A lone glutamine sits among a crowd of arginines at this site on the target, a DUF3331 domain-containing protein from Burkholderiaceae. A 77-residue minibinder meets it with a strand, a helix and a loop. All structures and binding effects here are inferred by computation rather than observed.

Target sequence: MKASKSLPALDPADVHVEILEQSDTLLVVRWVEPGRCHYGEQRWRRRFAQRTGTCALSRQVIHRGDEVFRPAERPAPANAGAMISAAEVLGLSSGK

Starting binder, and first lead: QSNGYIEVIVNGERYRFLAPKEYNDGDPISKEQAIDILEDLYDNVDEKRIEEAKKKVKELSSVSIKYLKEILKELLQ

Backbone model:
């Protein structure tokens, strides 16, 4: 998938996402995308979103500048473009 | 929430990158941290351009925040 400013296809209905561990700066995520990829214990780091997207857990819109967690693997994993809202996972209120 | 950030403005748009502390433009930043910040752009910028920028950073003896910001601005144009 080519990186671009437009949103990628945003249908995560076939993706199973589970938060195995969480902290202020790190998530350990299980990500199962049948027929595409499977990560049993994937590390995600806290970042600012650099584009508009959709939260993999809640399917709510993520705006550029929102705090998110993103996969932190090298080389880039198949789900490198995925984001999870930090406010939603950590219980942070917007506007702080 | 206790981390600092690095900010650039490109074409009127603000881009922020989480950083381990607050920096001034003249401060050094580790190559590891600079590369980590560059990798934040894979969704916005062609991977080839990111890899070229990472190579430039790896070849330096030291990296300043000012230089990193110039690279980020160039990538985000």
């Amino acid at each position: 998938m080519k990186a671009s400013k437009s949103l990628p296809a945003l249908d995560p209905a076939d993706v199973h996402v589970e938060i195995l561990e969480q902290s202020d700066t790190l998530l350990v995520v299980r990500w199962v995308e049948p027929g595409r990829c499977h990560y049993g214990e994937q590390r995600w780091r806290r970042r600012f979103a650099q584009r508009t997207g959709t939260c993999a857990l809640s399917r709510q819109v993520i705006h550029r500048g929102d705090e998110v967690f993103r996969p932190a693997e090298r080389p880039a994993p198949a789900n490198a473009g995925a984001m999870i809202s930090a406010a939603e996972v950590l219980g942070l209120s917007s506007g702080k | 929430q206790s981390n600092g950030y690095i900010e650039v403005i490109v074409n009127g748009e603000r881009y922020r990158f989480l950083a381990p502390k607050e920096y001034n433009d003249g401060d050094p930043i580790s190559k590891e941290q600079a590369i980590d910040i560059l990798e934040d752009l894979y969704d916005n910028v062609d991977e080839k351009r990111i890899e070229e920028a990472k190579k430039k950073v790896k070849e330096l003896s030291s990296v300043s925040i000012k230089y990193l910001k110039e690279i980020l601005k160039e990538l985000l144009q």

Residues belong to the binder unless marked as the target's.

Q: Would the mutant with Glu59 to Lys, Leu72 to Ile and Glu74 to Ser improve on the current lead?

A: No, it is predicted to be a lateral change, and the lead stays. These positions, on the second and third helices, make no lasting target contact before or after.

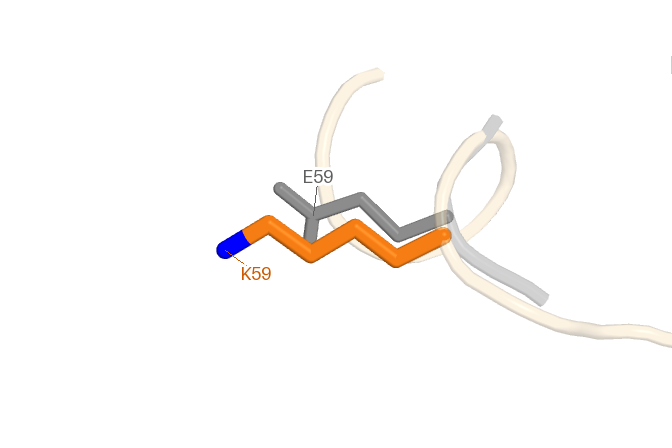
Glu59 to Lys, with the old side chain gray and the new orange; target residues, blue in close-ups, are too distant to appear. These views use one predicted model apiece and draw its polar contacts as dashes; the text follows the consensus of the predictions, so the two can differ.

Q: Do Tyr15 to Arg, Leu18 to Met and Ile37 to Val disrupt association with the target?

A: No, predicted association is promoted, and this mutant becomes the lead. On the second strand, Tyr15 only grazes target Gln50 and Arg64. Arg15 hydrogen-bonds to that glutamine's backbone and side chain and rests against the arginine despite their like charges, while Arg14 loses its backbone bond to target Arg64. Flexible Met18 keeps leucine's contacts with target Arg46, Arg47 and Phe48 and adds target Glu67. Position 37 makes no steady contact. The new hydrogen bonds plausibly help, though no mutation is isolated.

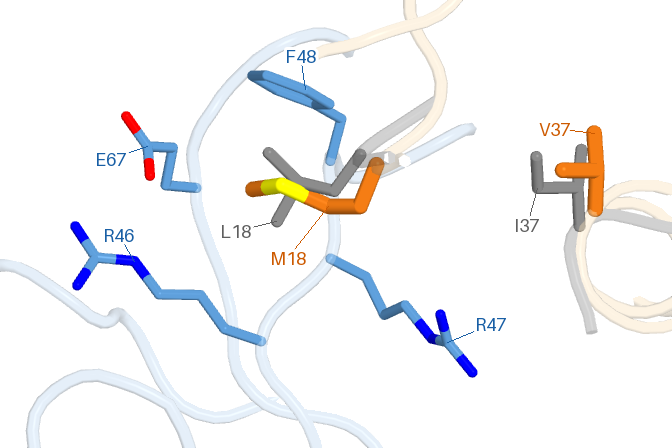
Leu18 to Met and Ile37 to Val, with target Arg46, Arg47, Phe48 and Glu67.

Q: Do Glu13 to Tyr and Arg15 to Ile bring about stronger binding?

A: No, predicted binding weakens sharply. The mutant cannot be placed reliably on the target. Probably it misses Glu13's salt bridge to target Arg64, Arg15's hydrogen bonds, or both.

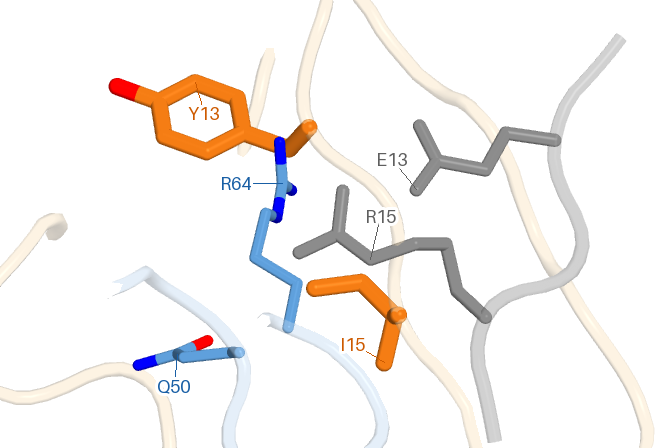
Glu13 to Tyr and Arg15 to Ile, with target Gln50 and Arg64.

Q: Should Arg16 to Pro be avoided?

A: Yes, modelled binding drops. Both residues lie against target Phe48 and keep a backbone hydrogen bond with target Gln50, so the contacts do not explain it. Proline's rigid ring may suit the strand poorly.

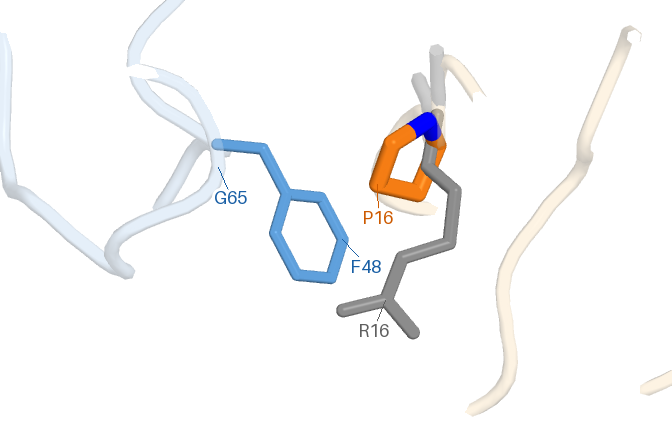
Arg16 to Pro, with target Phe48 and Gly65.

Q: Would swapping the current lead for the Ala19 to Val mutant improve binding?

A: Yes, an improvement is predicted, and Val19 is carried forward. Neither residue steadily touches the target. Elsewhere, Asp40 settles against target Arg47 and Met18 leaves target Glu67. Branched valine favors strands, so it may help indirectly by steadying this one.

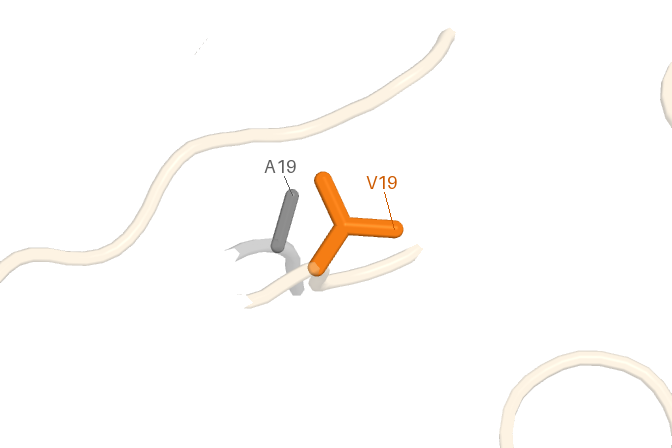
Ala19 to Val, with no target residue near enough to show.

Q: Do Arg16 to His, Asp36 to His and Glu39 to Asp disrupt association?

A: Yes, computed association is badly disrupted. His16 keeps arginine's contacts, but on the first helix, His36 trades salt bridges with target Arg45 and Arg74 for a backbone hydrogen bond with target Arg47. Shorter Asp39 still pairs with target Arg74 but no longer lies along it. Lost charge pairing and packing are likely causes.

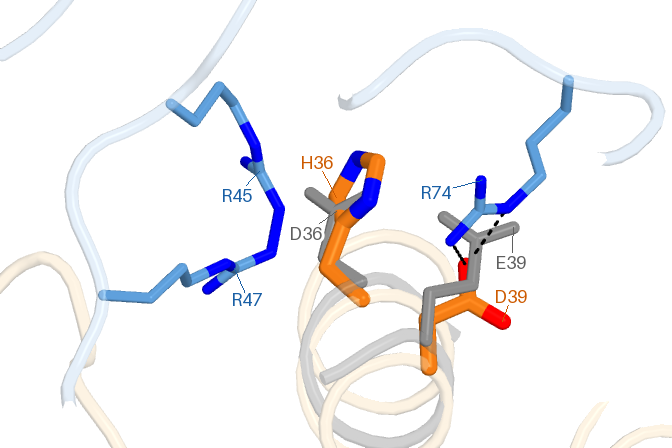
Asp36 to His and Glu39 to Asp, with target Arg45, Arg47 and Arg74.

Q: Do Phe17 to Val and Tyr42 to Thr give stronger binding than the current lead's?

A: No, expected binding is much weaker. Phe17 presses against target Gln50, which valine only brushes. In the loop, Thr42 loses tyrosine's backbone hydrogen bond with target Arg70 and its packing against target Ala76 and Ala80. Asp40 also stops packing against target Arg47. The smaller side chains seem unable to fill the space.

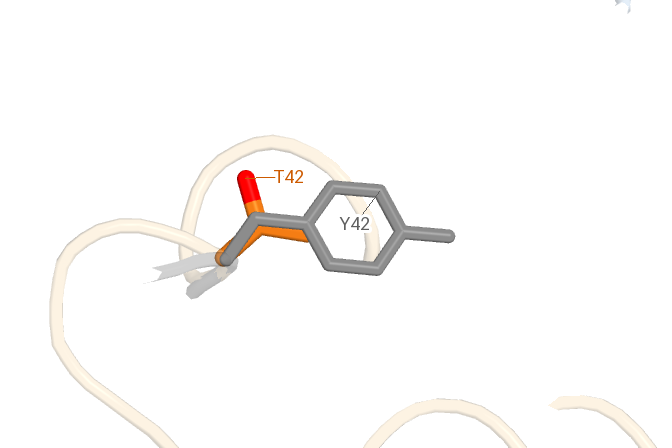
Tyr42 to Thr, with the old binder laid onto the new pose and no target residue near enough to show.

Q: Should the pairing of Arg15 to Tyr with Asp36 to Glu be avoided?

A: Yes, predicted binding drops. Tyr15 touches target Arg64 but loses the hydrogen bond to target Gln50, which Leu41 also leaves, while Arg14 regains its backbone bond. Glu36 keeps aspartate's charge yet loses both salt bridges, suggesting that length matters too.

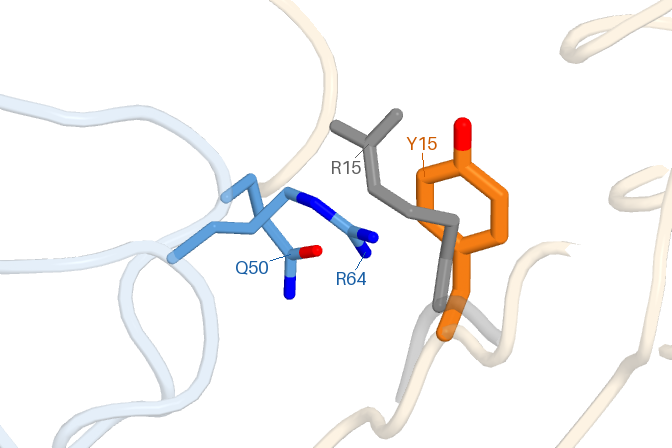
Arg15 to Tyr, with target Gln50 and Arg64.

Q: Would adopting Arg15 to Tyr, Glu39 to Lys and Tyr42 to Trp improve the lead?

A: No, a large setback is predicted. Tyr15 again loses the bond to target Gln50. Lys39 replaces a salt bridge with a positive charge beside target Arg74, presumably repelling it. Bulkier Trp42 keeps only target Ala76 among tyrosine's partners.

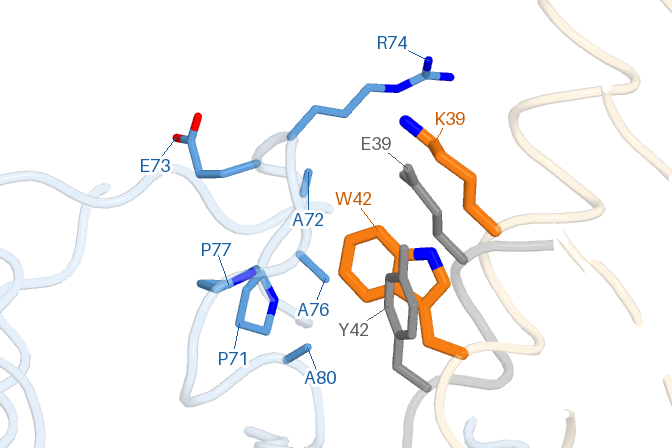
Glu39 to Lys and Tyr42 to Trp, with target residues including Arg74, Ala76 and Ala80.

Q: Do Arg15 to Tyr, Met18 to Phe and Asn44 to Glu disrupt association?

A: Yes, modelled association suffers greatly. Phe18 reaches target Glu67 but loses a backbone bond with target Arg47, and Glu44 gains a salt bridge to target Arg51. Target Gln50 gains a hydrogen bond from Asp40 but loses those from binder positions 15 and 44, along with packing from Phe17 and Leu41. These losses may outweigh the gains.

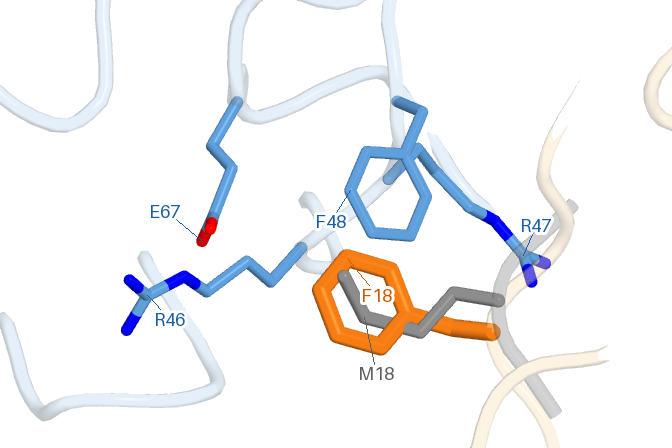
Met18 to Phe, with target Arg46, Arg47, Phe48 and Glu67.

Q: Do Ile35 to Val, Tyr42 to Phe and Asp43 to Ser strengthen binding?

A: No, predicted binding weakens severely, and no trustworthy pose emerges. In the lead, Ile35 touches target Arg74 and Asp43 pairs with target Arg51. Trimming the first, neutralizing the second or removing Tyr42's hydroxyl could each contribute.

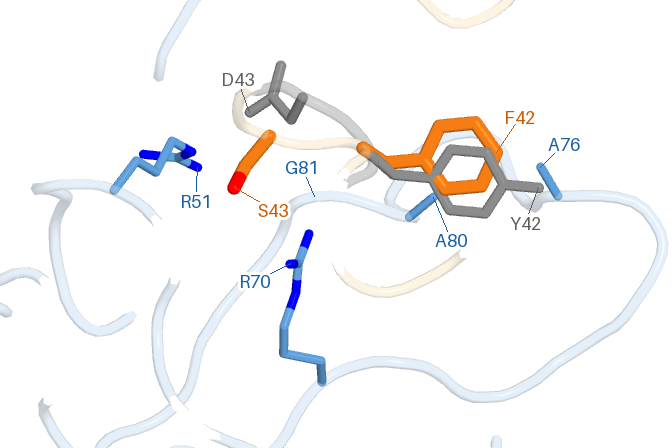
Tyr42 to Phe and Asp43 to Ser, laid onto the earlier pose, with target Arg51, Arg70, Ala76, Ala80 and Gly81.

Q: Should the combination of Arg15 to Tyr, Met18 to Leu and Val19 to Ala be avoided?

A: Yes, computed binding falls steeply. Restoring the starting strand costs hydrogen bonds from position 15 to target Gln50 and from position 18 to target Arg47, and presumably valine's indirect benefit as well.

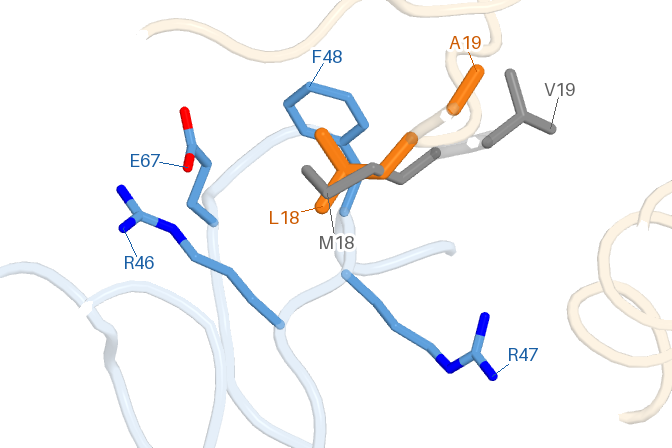
Met18 to Leu and Val19 to Ala, with target Arg46, Arg47, Phe48 and Glu67.

Q: Would the mutant with Gln1 to Asn and Asp40 to Gln improve on the current lead?

A: Yes, it is a predicted improvement and takes the lead. Asn1 skims target Asp24 and Thr25, where Gln1 has no steady contact. On the first helix, Gln40 gives up the salt bridge to target Arg47 but keeps the packing there and the backbone bond with target Arg70. That charge appears dispensable, though the contacts leave the gain unexplained.

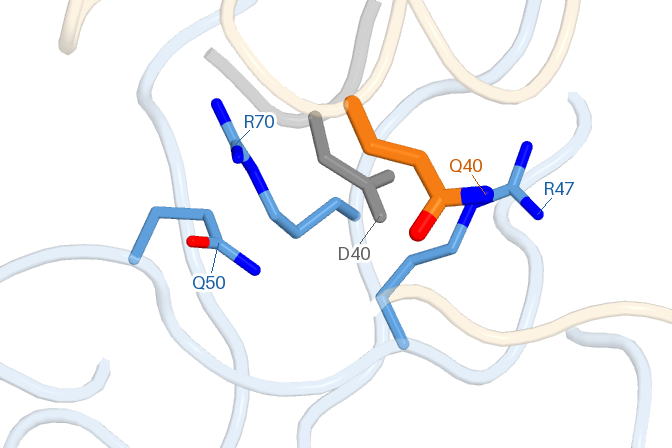
Asp40 to Gln, with target Arg47, Gln50 and Arg70.

Q: Do Asn1 to His, Glu13 to Asp and Leu41 to Val disrupt association?

A: Yes, predicted association is disrupted. Asp13 keeps the salt bridge to target Arg64, but His1 loses its light contacts and shorter Val41 leaves target Gln50. Elsewhere, Asp36 and Asp43 gain salt bridges, Glu32 loses one, and Arg15 and Gln40 lose bonds with target Gln50 and Arg70 respectively. A looser fit around the target glutamine may be responsible.

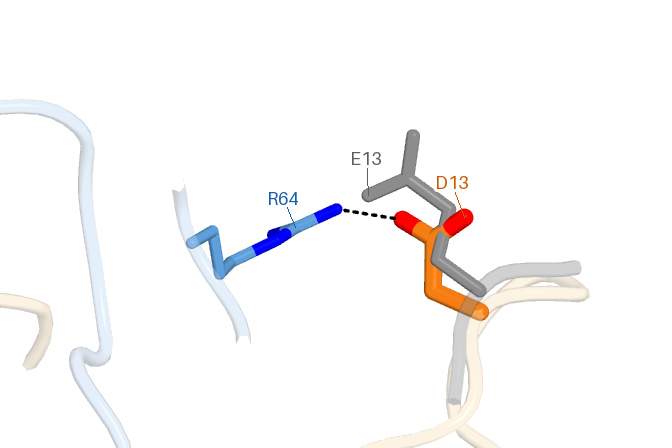
Glu13 to Asp, with target Arg64.

Q: Do Arg16 to Phe and Phe17 to Ser bring about stronger binding?

A: No, expected binding is far weaker, and the mutant's placement is uncertain. Small serine probably cannot replace the ring lying against target Gln50, though Phe16 may share the blame.

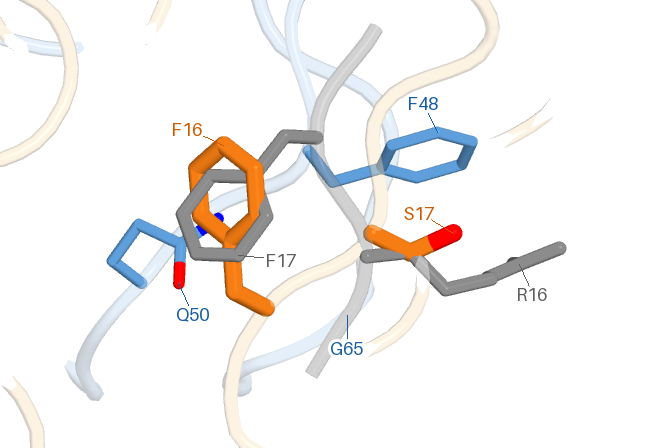
Arg16 to Phe and Phe17 to Ser, laid onto the earlier pose, with target Phe48, Gln50 and Gly65.

Q: Should Arg15 to Thr together with Arg16 to Gln be avoided?

A: Yes, modelled binding drops heavily. Gln16 keeps arginine's contacts, but Thr15 hydrogen-bonds to target Arg64 instead of target Gln50, perhaps for lack of reach. The binder shifts, and despite some new contacts, Phe17, Glu32 and Gln40 lose their holds on target Gln50, Arg74 and Arg70 respectively.

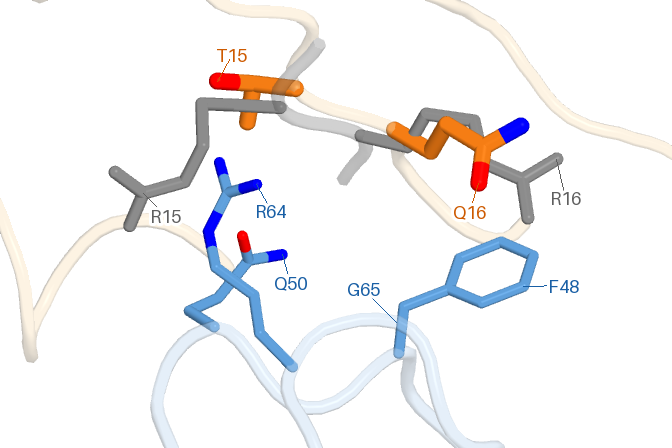
Arg15 to Thr and Arg16 to Gln, with target Phe48, Gln50, Arg64 and Gly65.

The best design overall carries Gln1 to Asn, Tyr15 to Arg, Leu18 to Met, Ala19 to Val, Ile37 to Val and Asp40 to Gln. It is predicted to bind far better than the start, with a confidently modelled interface.

Final sequence: NSNGYIEVIVNGERRRFMVPKEYNDGDPISKEQAIDVLEQLYDNVDEKRIEEAKKKVKELSSVSIKYLKEILKELLQ

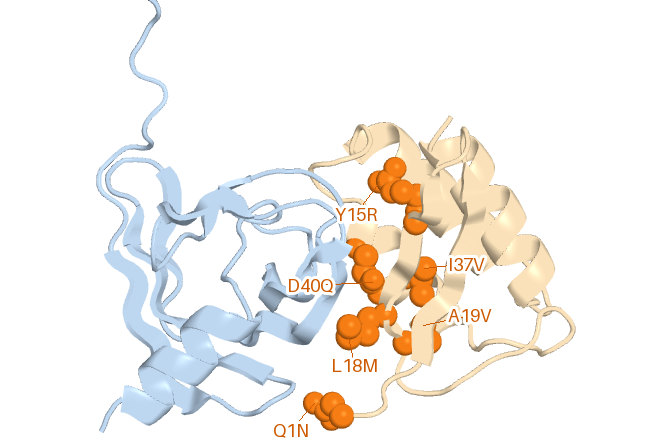
The final complex, with the target pale blue, the binder pale orange and side chains that differ from the start as orange spheres.

The predictions favor a binder that surrounds target Gln50, with hydrogen bonds from long, polar Arg15 and from Asn44, a backbone bond at position 16, and hydrophobic bulk from Phe17 and Leu41. Met18 covers target Arg46 to Phe48, Tyr42 meets target Arg70 and Ala76, and strand-friendly Val19 is the only gain traced to a single mutation. Acidic residues at 13, 32, 36, 39 and 43 pair with the target's arginines, while neutral glutamine serves at 40.

They disfavor proline at 16 and, judging only from combined mutations, replacing Arg15 or Tyr42, shrinking Phe17 or Leu41, lengthening Asp36, and removing or reversing the negative charge at 13, 36, 39 or 43.